# Nanobody substitutions against a STAS-domain protein from Spiribacter salinus

The starting design was a 114-residue nanobody (VHH) set against a largely helical face of its target, a putative NTP-binding protein with a STAS domain from Spiribacter salinus. All structures here were computed rather than measured, so every effect on binding is a prediction.

Target sequence: MTANDPAPVLSGEAPGELALAGSLRFADVTGLLETLPVGAGAYQVDLSGLGAVDSAGVALILEWRLRLEAAGGTLTITNPPQRLVRLAGIGGVAKLLGLKTNEWGTADA

Starting nanobody: DVQLQESGGGLVQAGGSLRLSCAASGSVSDFLMMGWWRQAPGKEREFVARILGFGSPFLADSVKGRFTISIDSAENTLALQMNRLKPEDTAVYYCFALGSDFYWGQGTQVTVSS

The predicted pose of the binder on its target:
Amino acid sequence: MTANDPAPVLSGEAPGELALAGSLRFADVTGLLETLPVGAGAYQVDLSGLGAVDSAGVALILEWRLRLEAAGGTLTITNPPQRLVRLAGIGGVAKLLGLKTNEWGTADA
Amino acid sequence: DVQLQESGGGLVQAGGSLRLSCAASGSVSDFLMMGWWRQAPGKEREFVARILGFGSPFLADSVKGRFTISIDSAENTLALQMNRLKPEDTAVYYCFALGSDFYWGQGTQVTVSS
């Protein structure tokens, strides 16, 4: 019953460059949804530090983008883990998230 | 494994209404997000609407003002009320749910005749 997955950590400056590290599973995402920075301006979020991701992680990124767009901001994802890209593609939301999918299931330009 | 079952599709004249339901084999409170996507023949799957577990709805611009998404806690179902239907709303409508995994229903056909 120990916490083997590190809690998500959002760091950096908003608007501007942010990093999200740790896990994005269902239990991790519900708390994080209440603390997302939202505002006008460009948000770039580096996901290179993410480990465990499930479809709740897709829900987090989708919801964050929706909130930012309503506030006059934009969300750009960099270094998404392969699993996040695949889950977003399977769920049909990759275009909404700004992630390109192709027949090989990887993000492209 | 979660199973989603759509119902309420059918043939309707333009201007008419339909109500889609999606029953889940688990509690709807176990999902962070539920919603609807649709796919018309020869087109990619298109987002229609989603609702967060605490009842915060969001609808695509093409259906905003005409469609309403809701959770019926007593029936343990997700609903999509579709009003003022247009022929371009013709599609297979898929229920989806996001929790620890991403689940899709089998789809229900909605046909809007002109």
């Amino acid at each position: 019953m120990t916490a083997n997955d590190p809690a998500p950590v959002l760091s950096g400056e908003a608007p501007g460059e942010l990093a999200l590290a740790g896990s994005l599973r269902f239990a991790d995402v519900t708390g994080l949804l209440e603390t997302l920075p939202v505002g006008a301006g460009a948000y770039q979020v580096d996901l290179s530090g993410l480990g465990a991701v499930d479809s709740a992680g897709v829900a987090l990124i989708l919801e964050w983008r929706l909130r930012l767009e309503a506030a006059g901001g934009t969300l750009t994802i960099t270094n998404p883990p392969q699993r996040l890209v695949r889950l977003a593609g399977i769920g049909g939301v990759a275009k909404l998230l700004g992630l390109k999918t192709n027949e090989w299931g990887t993000a492209d330009a | 494994d979660v199973q989603l079952q759509e119902s309420g599709g059918g043939l309707v004249q333009a201007g008419g209404s339909l109500r889609l339901s999606c029953a889940a084999s688990g509690s709807v409170s176990d999902f962070l997000m539920m919603g609807w996507w649709r796919q018309a023949p020869g087109k990619e799957r298109e987002f229609v609407a989603r609702i967060l577990g605490f009842g915060s709805p969001f609808l695509a611009d093409s259906v905003k003002g005409r469609f309403t998404i809701s959770i019926d806690s007593a029936e343990n179902t997700l609903a999509l009320q579709m009003n003022r239907l247009k022929p371009e709303d013709t599609a297979v409508y898929y229920c989806f749910a996001l929790g620890s995994d991403f689940y899709w229903g089998q789809g229900t056909q909605v046909t809007v005749s002109s």

Numbering runs sequentially along each chain, not by an antibody scheme. The binder's CDR1 placed L32 against target F26, T30, L33 and A56, and M33 against A59. In CDR2, R50 formed a salt bridge with target E63, L52 touched the same glutamate, and F58 rested on L66.

In CDR3, L98 met target A59, the backbone of G99 hydrogen-bonded to that of A56, and the backbones of D101 and F102 bonded to S55. F102 and framework W104 lay against target G91. Elsewhere in the framework, W37 contacted target V93 and E44 paired with K95.

A script chose the substitutions. Each mutant was built from and compared with the parent sequence, meaning the best design up to that point.

## 1. L98R

L98R in CDR3 was disfavored by the calculation. Leucine had rested on target A59, whereas the arginine mutant could not be placed reliably on the target. A long, charged side chain may be a poor partner for that small nonpolar surface.

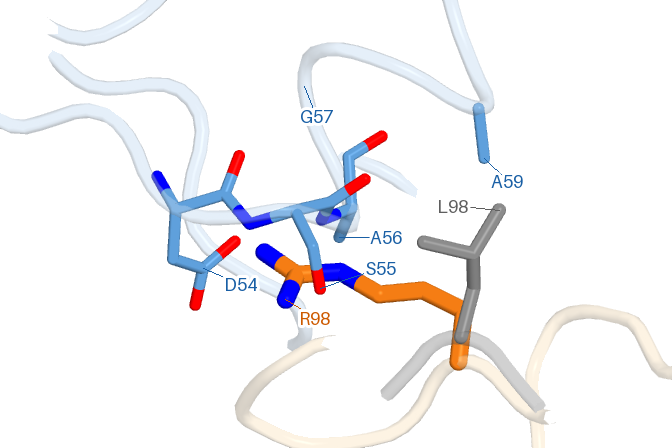
Binder L98R near target S55, A56 and A59, with the mutant laid onto the earlier pose; in close-ups the old side chain is gray, the new one orange and target residues blue. In every panel, a dashed line is a polar contact in that particular model; the discussion ignores those that don't recur across predictions.

## 2. L52Y

Predicted affinity decreased with L52Y in CDR2. Leucine had touched target E63, but with the bulkier tyrosine the position of the nanobody became uncertain, leaving no dependable contacts to explain the result.

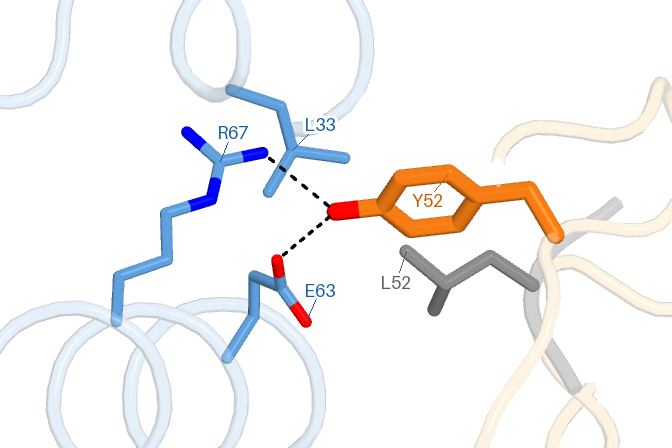
Binder L52Y with target L33, E63 and R67.

## 3. F102A

F102A in CDR3 gave a predicted loss. Phenylalanine had covered target G91 while its backbone bonded to S55. The mutant had no well-defined binding mode, possibly because a methyl group offered little in place of the ring.

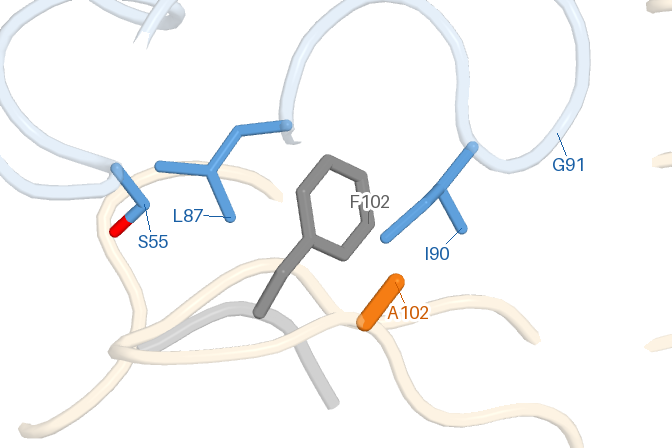
Binder F102A with target S55, L87, I90 and G91.

## 4. L98I

L98I produced a large predicted gain. Isoleucine kept leucine's contact with target A59 and also reached S55. The two side chains have the same size and nonpolar character, so branching closer to the backbone probably gave a better fit against these small helical residues. This mutant became the parent sequence.

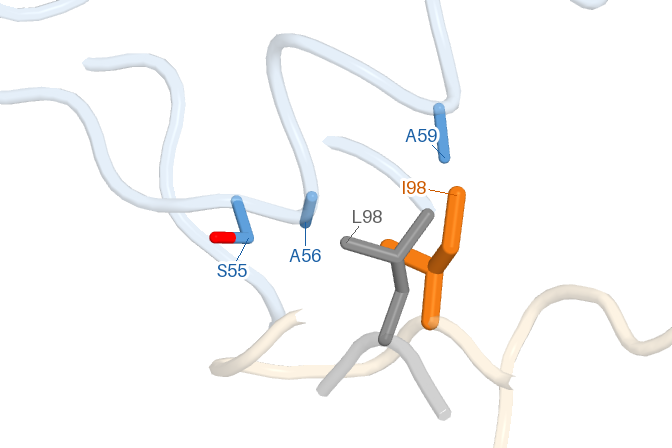
Binder L98I with target S55, A56 and A59.

## 5. L32Y

The predicted effect of L32Y in CDR1 was strongly negative. In the parent sequence, leucine contacted target F26, V29, T30 and A56; tyrosine retained only F26 and A56. CDR3 also lost the backbone pairing of G99 with target A56 and of S100 with S55, although G99 gained a bond to S55. The ring may have been too large to fit without disturbing the neighboring loop.

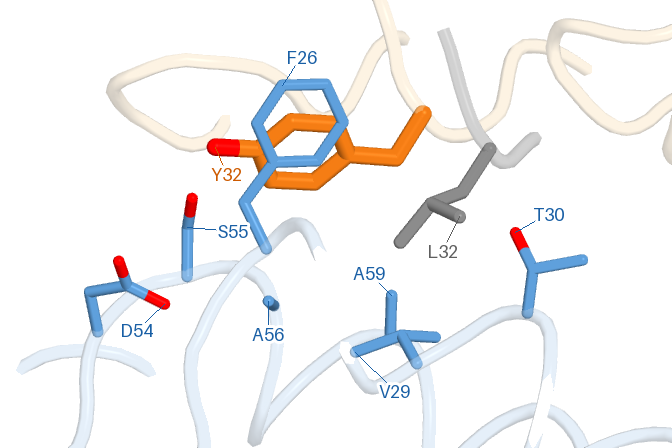
Binder L32Y with target F26, V29, T30 and A56.

## 6. L32W

L32W was strongly disfavored by the calculation. Tryptophan touched target F26, S55 and A56 but gave up V29 and T30, and the backbone pairing of binder G99 and S100 disappeared again. The shared pattern suggested that this site suited a compact aliphatic side chain better than an aromatic one.

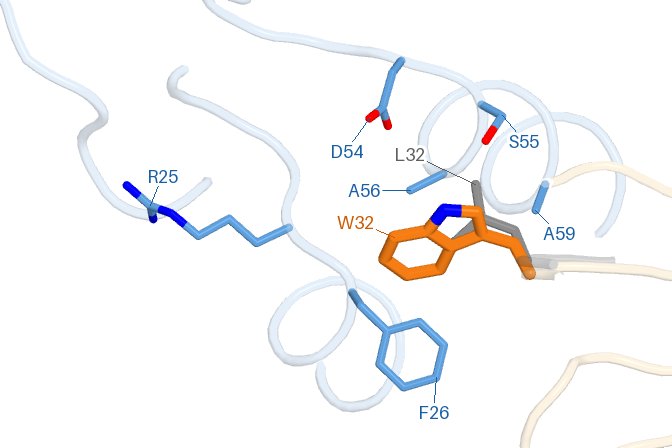
Binder L32W with target F26, S55 and A56, the earlier binder laid onto the new pose.

## 7. R50Y

Predicted affinity fell sharply with R50Y in CDR2. The salt bridge to target E63 gave way to contacts with L62 and L66. Binder G99 and S100 lost their backbone pairing, while G99 and D101 gained bonds to target S55 and F102 reached L87. These additions apparently could not replace the charge pair and the original CDR3 arrangement.

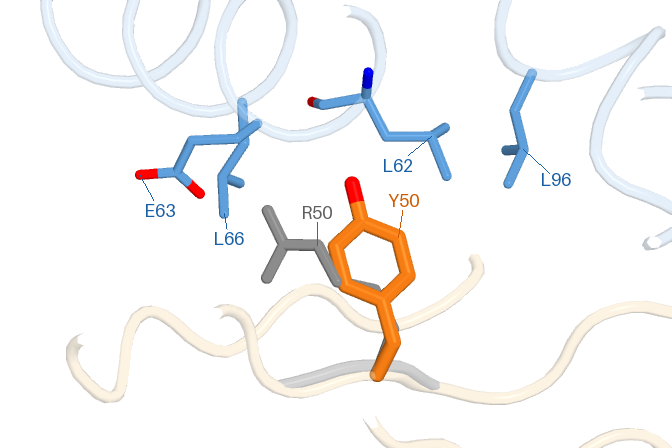
Binder R50Y with target L62, E63 and L66, the earlier binder laid onto the new pose.

## 8. L52D and F58Y

Together, the CDR2 substitutions L52D and F58Y gave a large predicted loss. Y58 preserved phenylalanine's contacts with target L66 and A70 and added a hydrogen bond to the L66 backbone. D52 lost leucine's contact with E63 and found no stable partner. Repulsion between aspartate and that glutamate was plausible, but neither substitution was tested alone.

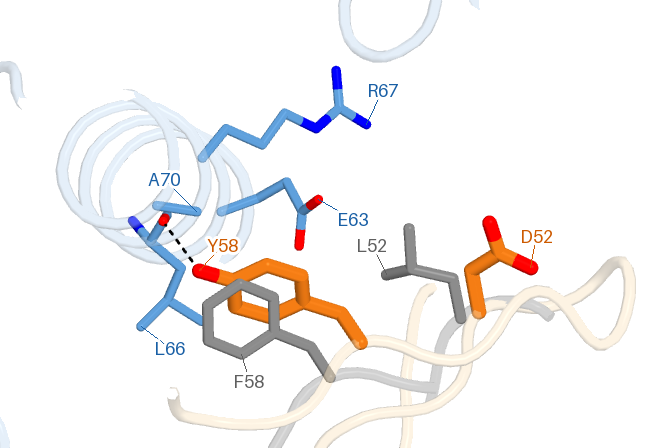
Binder L52D and F58Y with target E63, L66, R67 and A70.

## 9. G99N

The calculation favored G99N in CDR3. Asparagine kept the backbone bond to target A56 and added a side chain that lay against F26, a contact glycine had not made. This seemingly outweighed the loss of contact between binder M33 and target L62. The new parent sequence carried L98I and G99N.

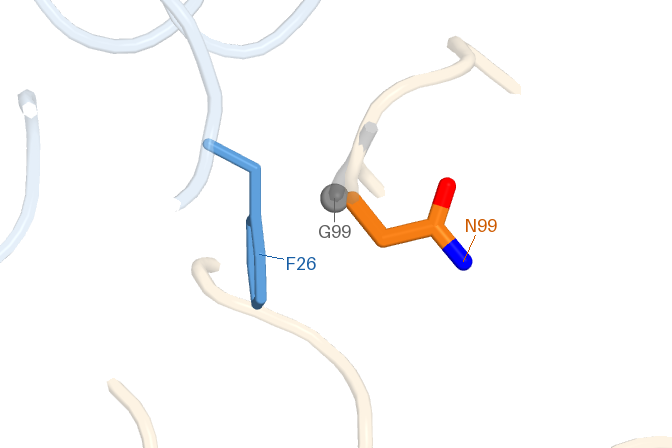
Binder G99N with target F26.

## 10. R50K and S100T

Combining R50K with S100T had a negative predicted effect. In CDR2, lysine kept the salt bridge to target E63, touched L66 and avoided arginine's close approach to the like-charged R67. In CDR3, threonine kept serine's contact with target D54 and backbone bond with S55, and added F26. Binder W37, however, lost target L62. This mutant alone could not separate the two effects.

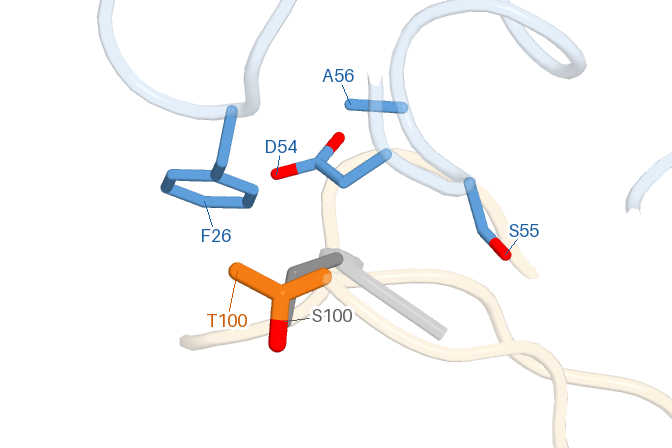
Binder S100T with target F26, D54, S55 and A56.

## 11. L52Y

L52Y, now made in the parent sequence carrying I98 and N99, led to a predicted loss. Leucine only grazed target E63 and R67, while tyrosine hydrogen-bonded to R67. The contacts did not explain the decrease, but tyrosine had now been disfavored in both backgrounds.

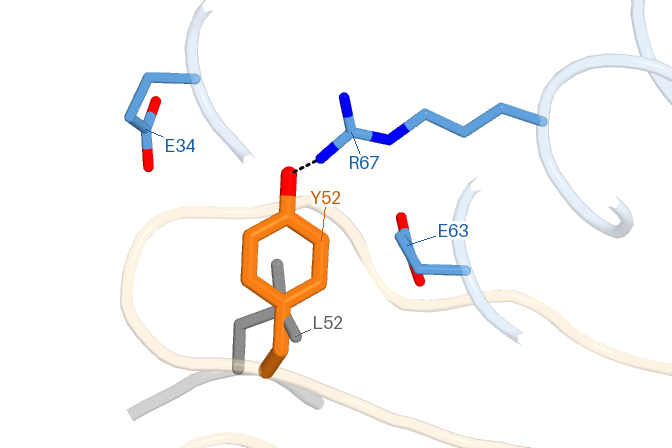
Binder L52Y with target E34, E63 and R67.

## 12. F58T and F96Y

Predicted affinity decreased greatly with F58T and F96Y. Threonine in CDR2 no longer reached target L66 and A70, which phenylalanine had covered. Position 96 in CDR3 remained at the fringe of target L62 with either ring. Lost nonpolar contact at position 58 was the likelier cause, though it was not isolated.

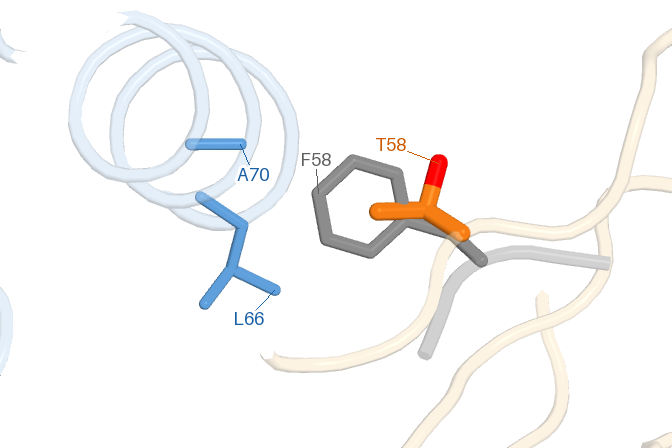
Binder F58T with target L66 and A70.

## 13. R50K

R50K alone caused a large predicted loss. Lysine again paired with target E63 and touched L66, but binder W37 lost L62 and F102 lost V58. Positive charge was therefore not enough; arginine's reach and flat guanidinium group may have helped seat the nanobody. The milder loss in mutant 10 suggested that S100T had partly compensated.

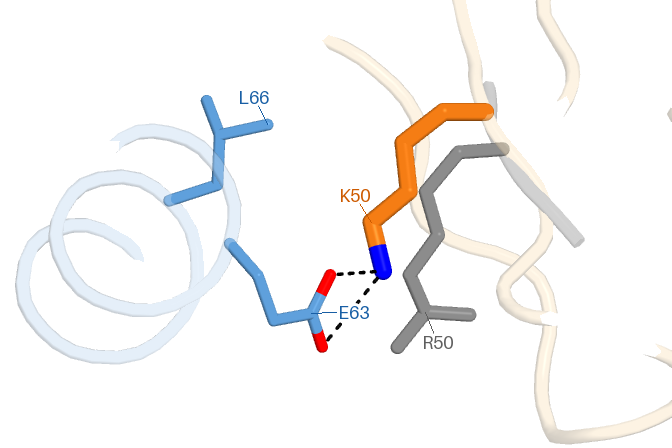
Binder R50K with target E63 and L66.

## 14. F96L and D101N

The CDR3 pair F96L and D101N was disfavored by the calculation. Leucine lost phenylalanine's marginal contact with target L62, while asparagine, like aspartate, only brushed S55. Binder F102 gained contact with S55. These small differences did not clearly implicate either substitution.

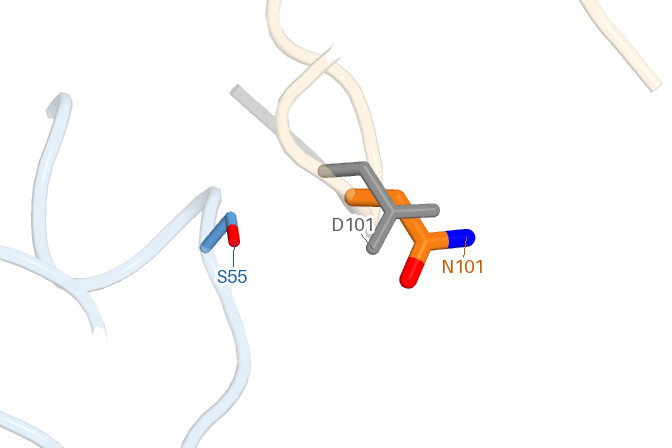
Binder D101N with target S55.

## 15. F102T

F102T had a strongly negative predicted effect. Phenylalanine had lain across target V58, G91 and V93; threonine instead bonded to S55 through its side chain and backbone. Binder W37 also lost target L62, and W104 lost its bond to the G91 backbone. A short polar group apparently recovered too little of what the ring had provided.

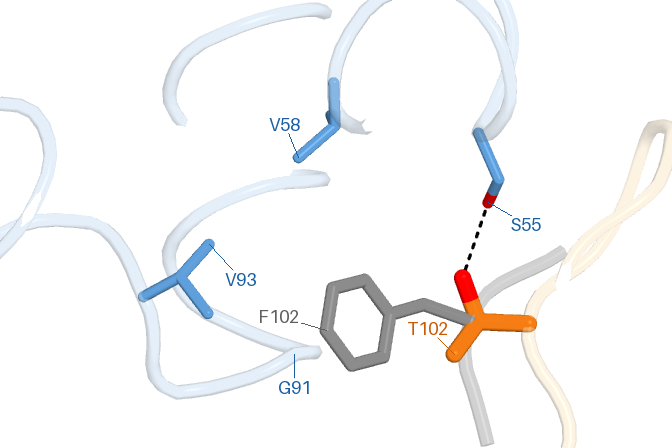
Binder F102T with target S55, V58, G91 and V93.

## 16. N99R

N99R lowered predicted affinity. Arginine retained both the contact with target F26 and the backbone bond with A56, and binder M33 regained L62. The contacts offered no explanation, although the added charge or flexibility may have carried a cost.

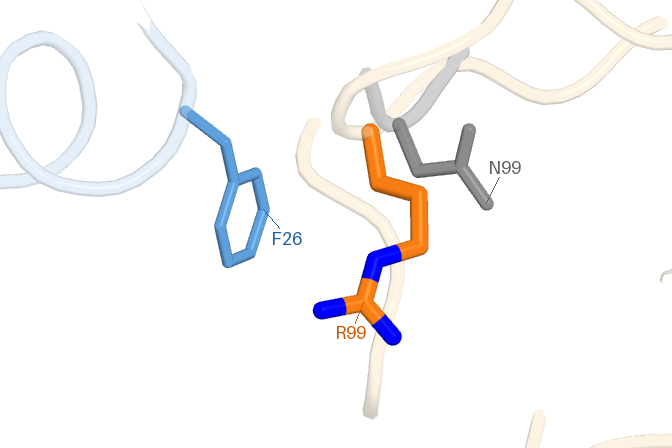
Binder N99R with target F26.

## 17. S100P

A large predicted loss followed S100P. Proline still made backbone bonds to target S55 but lacked serine's contact with D54, and neighboring binder N99 lost both F26 and its bond with A56. Proline restricts the backbone and may have pulled the preceding residue out of position.

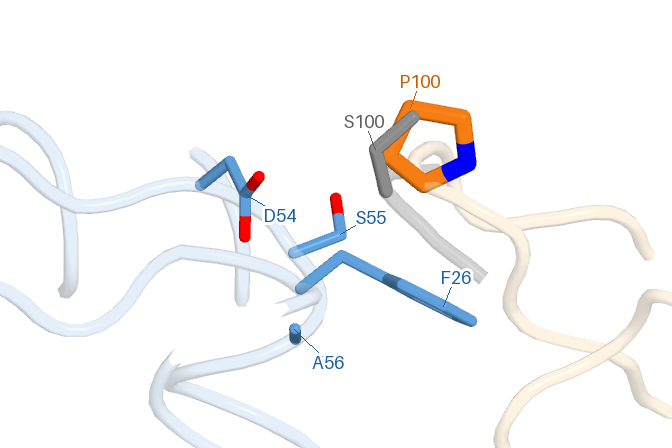
Binder S100P with target F26, D54, S55 and A56.

## 18. L52R and F102N

L52R with F102N gave a predicted gain. Where leucine had skimmed target E63 and R67, arginine lay against L33 and formed a salt bridge with E34. N102 gave up the ring's contacts with target V58, G91 and V93, but contacted S55 and I90 and hydrogen-bonded to S55 and the L87 backbone. Its amide thus bridged a span that threonine had not.

Binder M33 regained target L62, E44 met L96, and R45 bonded to the G91 backbone as W104 lost that bond. Both substitutions were kept, and neither could be credited separately.

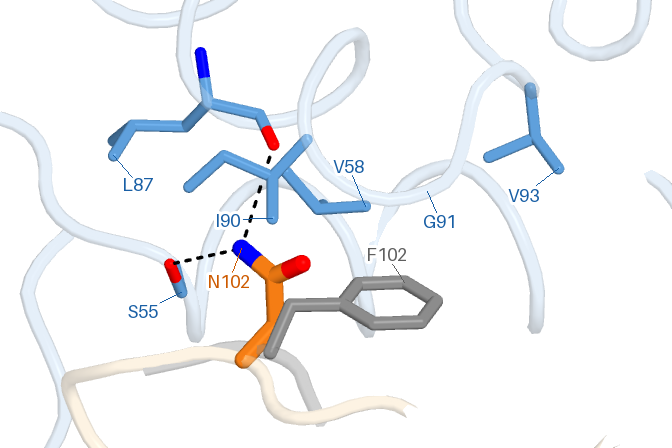
Binder F102N with target S55, V58, L87, I90, G91 and V93.

## The final design and the target's preferences

Mutant 18 was the best design overall, carrying L52R, L98I, G99N and F102N. Its predicted affinity was far above that of the starting design, and its interface was modeled with confidence.

Final nanobody: DVQLQESGGGLVQAGGSLRLSCAASGSVSDFLMMGWWRQAPGKEREFVARIRGFGSPFLADSVKGRFTISIDSAENTLALQMNRLKPEDTAVYYCFAINSDNYWGQGTQVTVSS

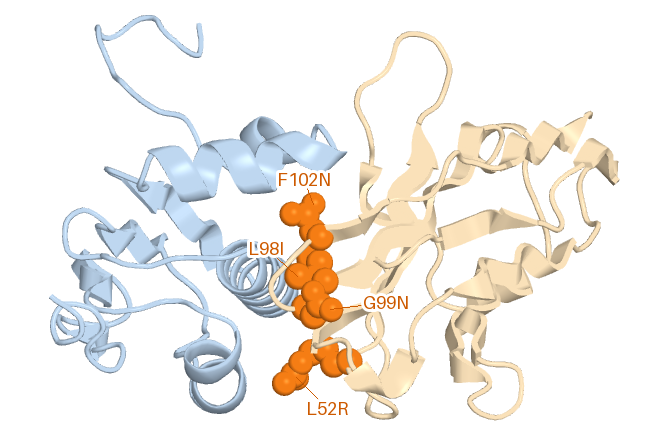
The whole final complex, with the target pale blue, the binder pale orange and side chains that differ from the start as orange spheres.

The predictions favored a close CDR3 fit around target S55, A56 and A59: branched, nonpolar I98, a modest N99 side chain against F26, and backbone pairing through N99 and S100. Nearby, compact L32 suited target F26 and A56.

Toward target E63, the calculation preferred arginine at binder position 50 over lysine or tyrosine. R52 facing target E34 was favored in combination with N102 bridging S55 and L87. The retained F58 covered target L66 and A70, while binder M33, W37, F47, F96 and W104 supplied nonpolar contact across target L62, I90, V93 and L96.

The predictions argued against aromatics at binder position 32, tyrosine at 52, arginine at 98 or 99, proline at 100, and alanine or threonine at 102. Aspartate at 52 and threonine at 58 were also suspect, though each appeared only in a pair. Overall, the modeled target favored side chains that added contact while leaving the CDR3 backbone pairing and the R50 salt bridge intact.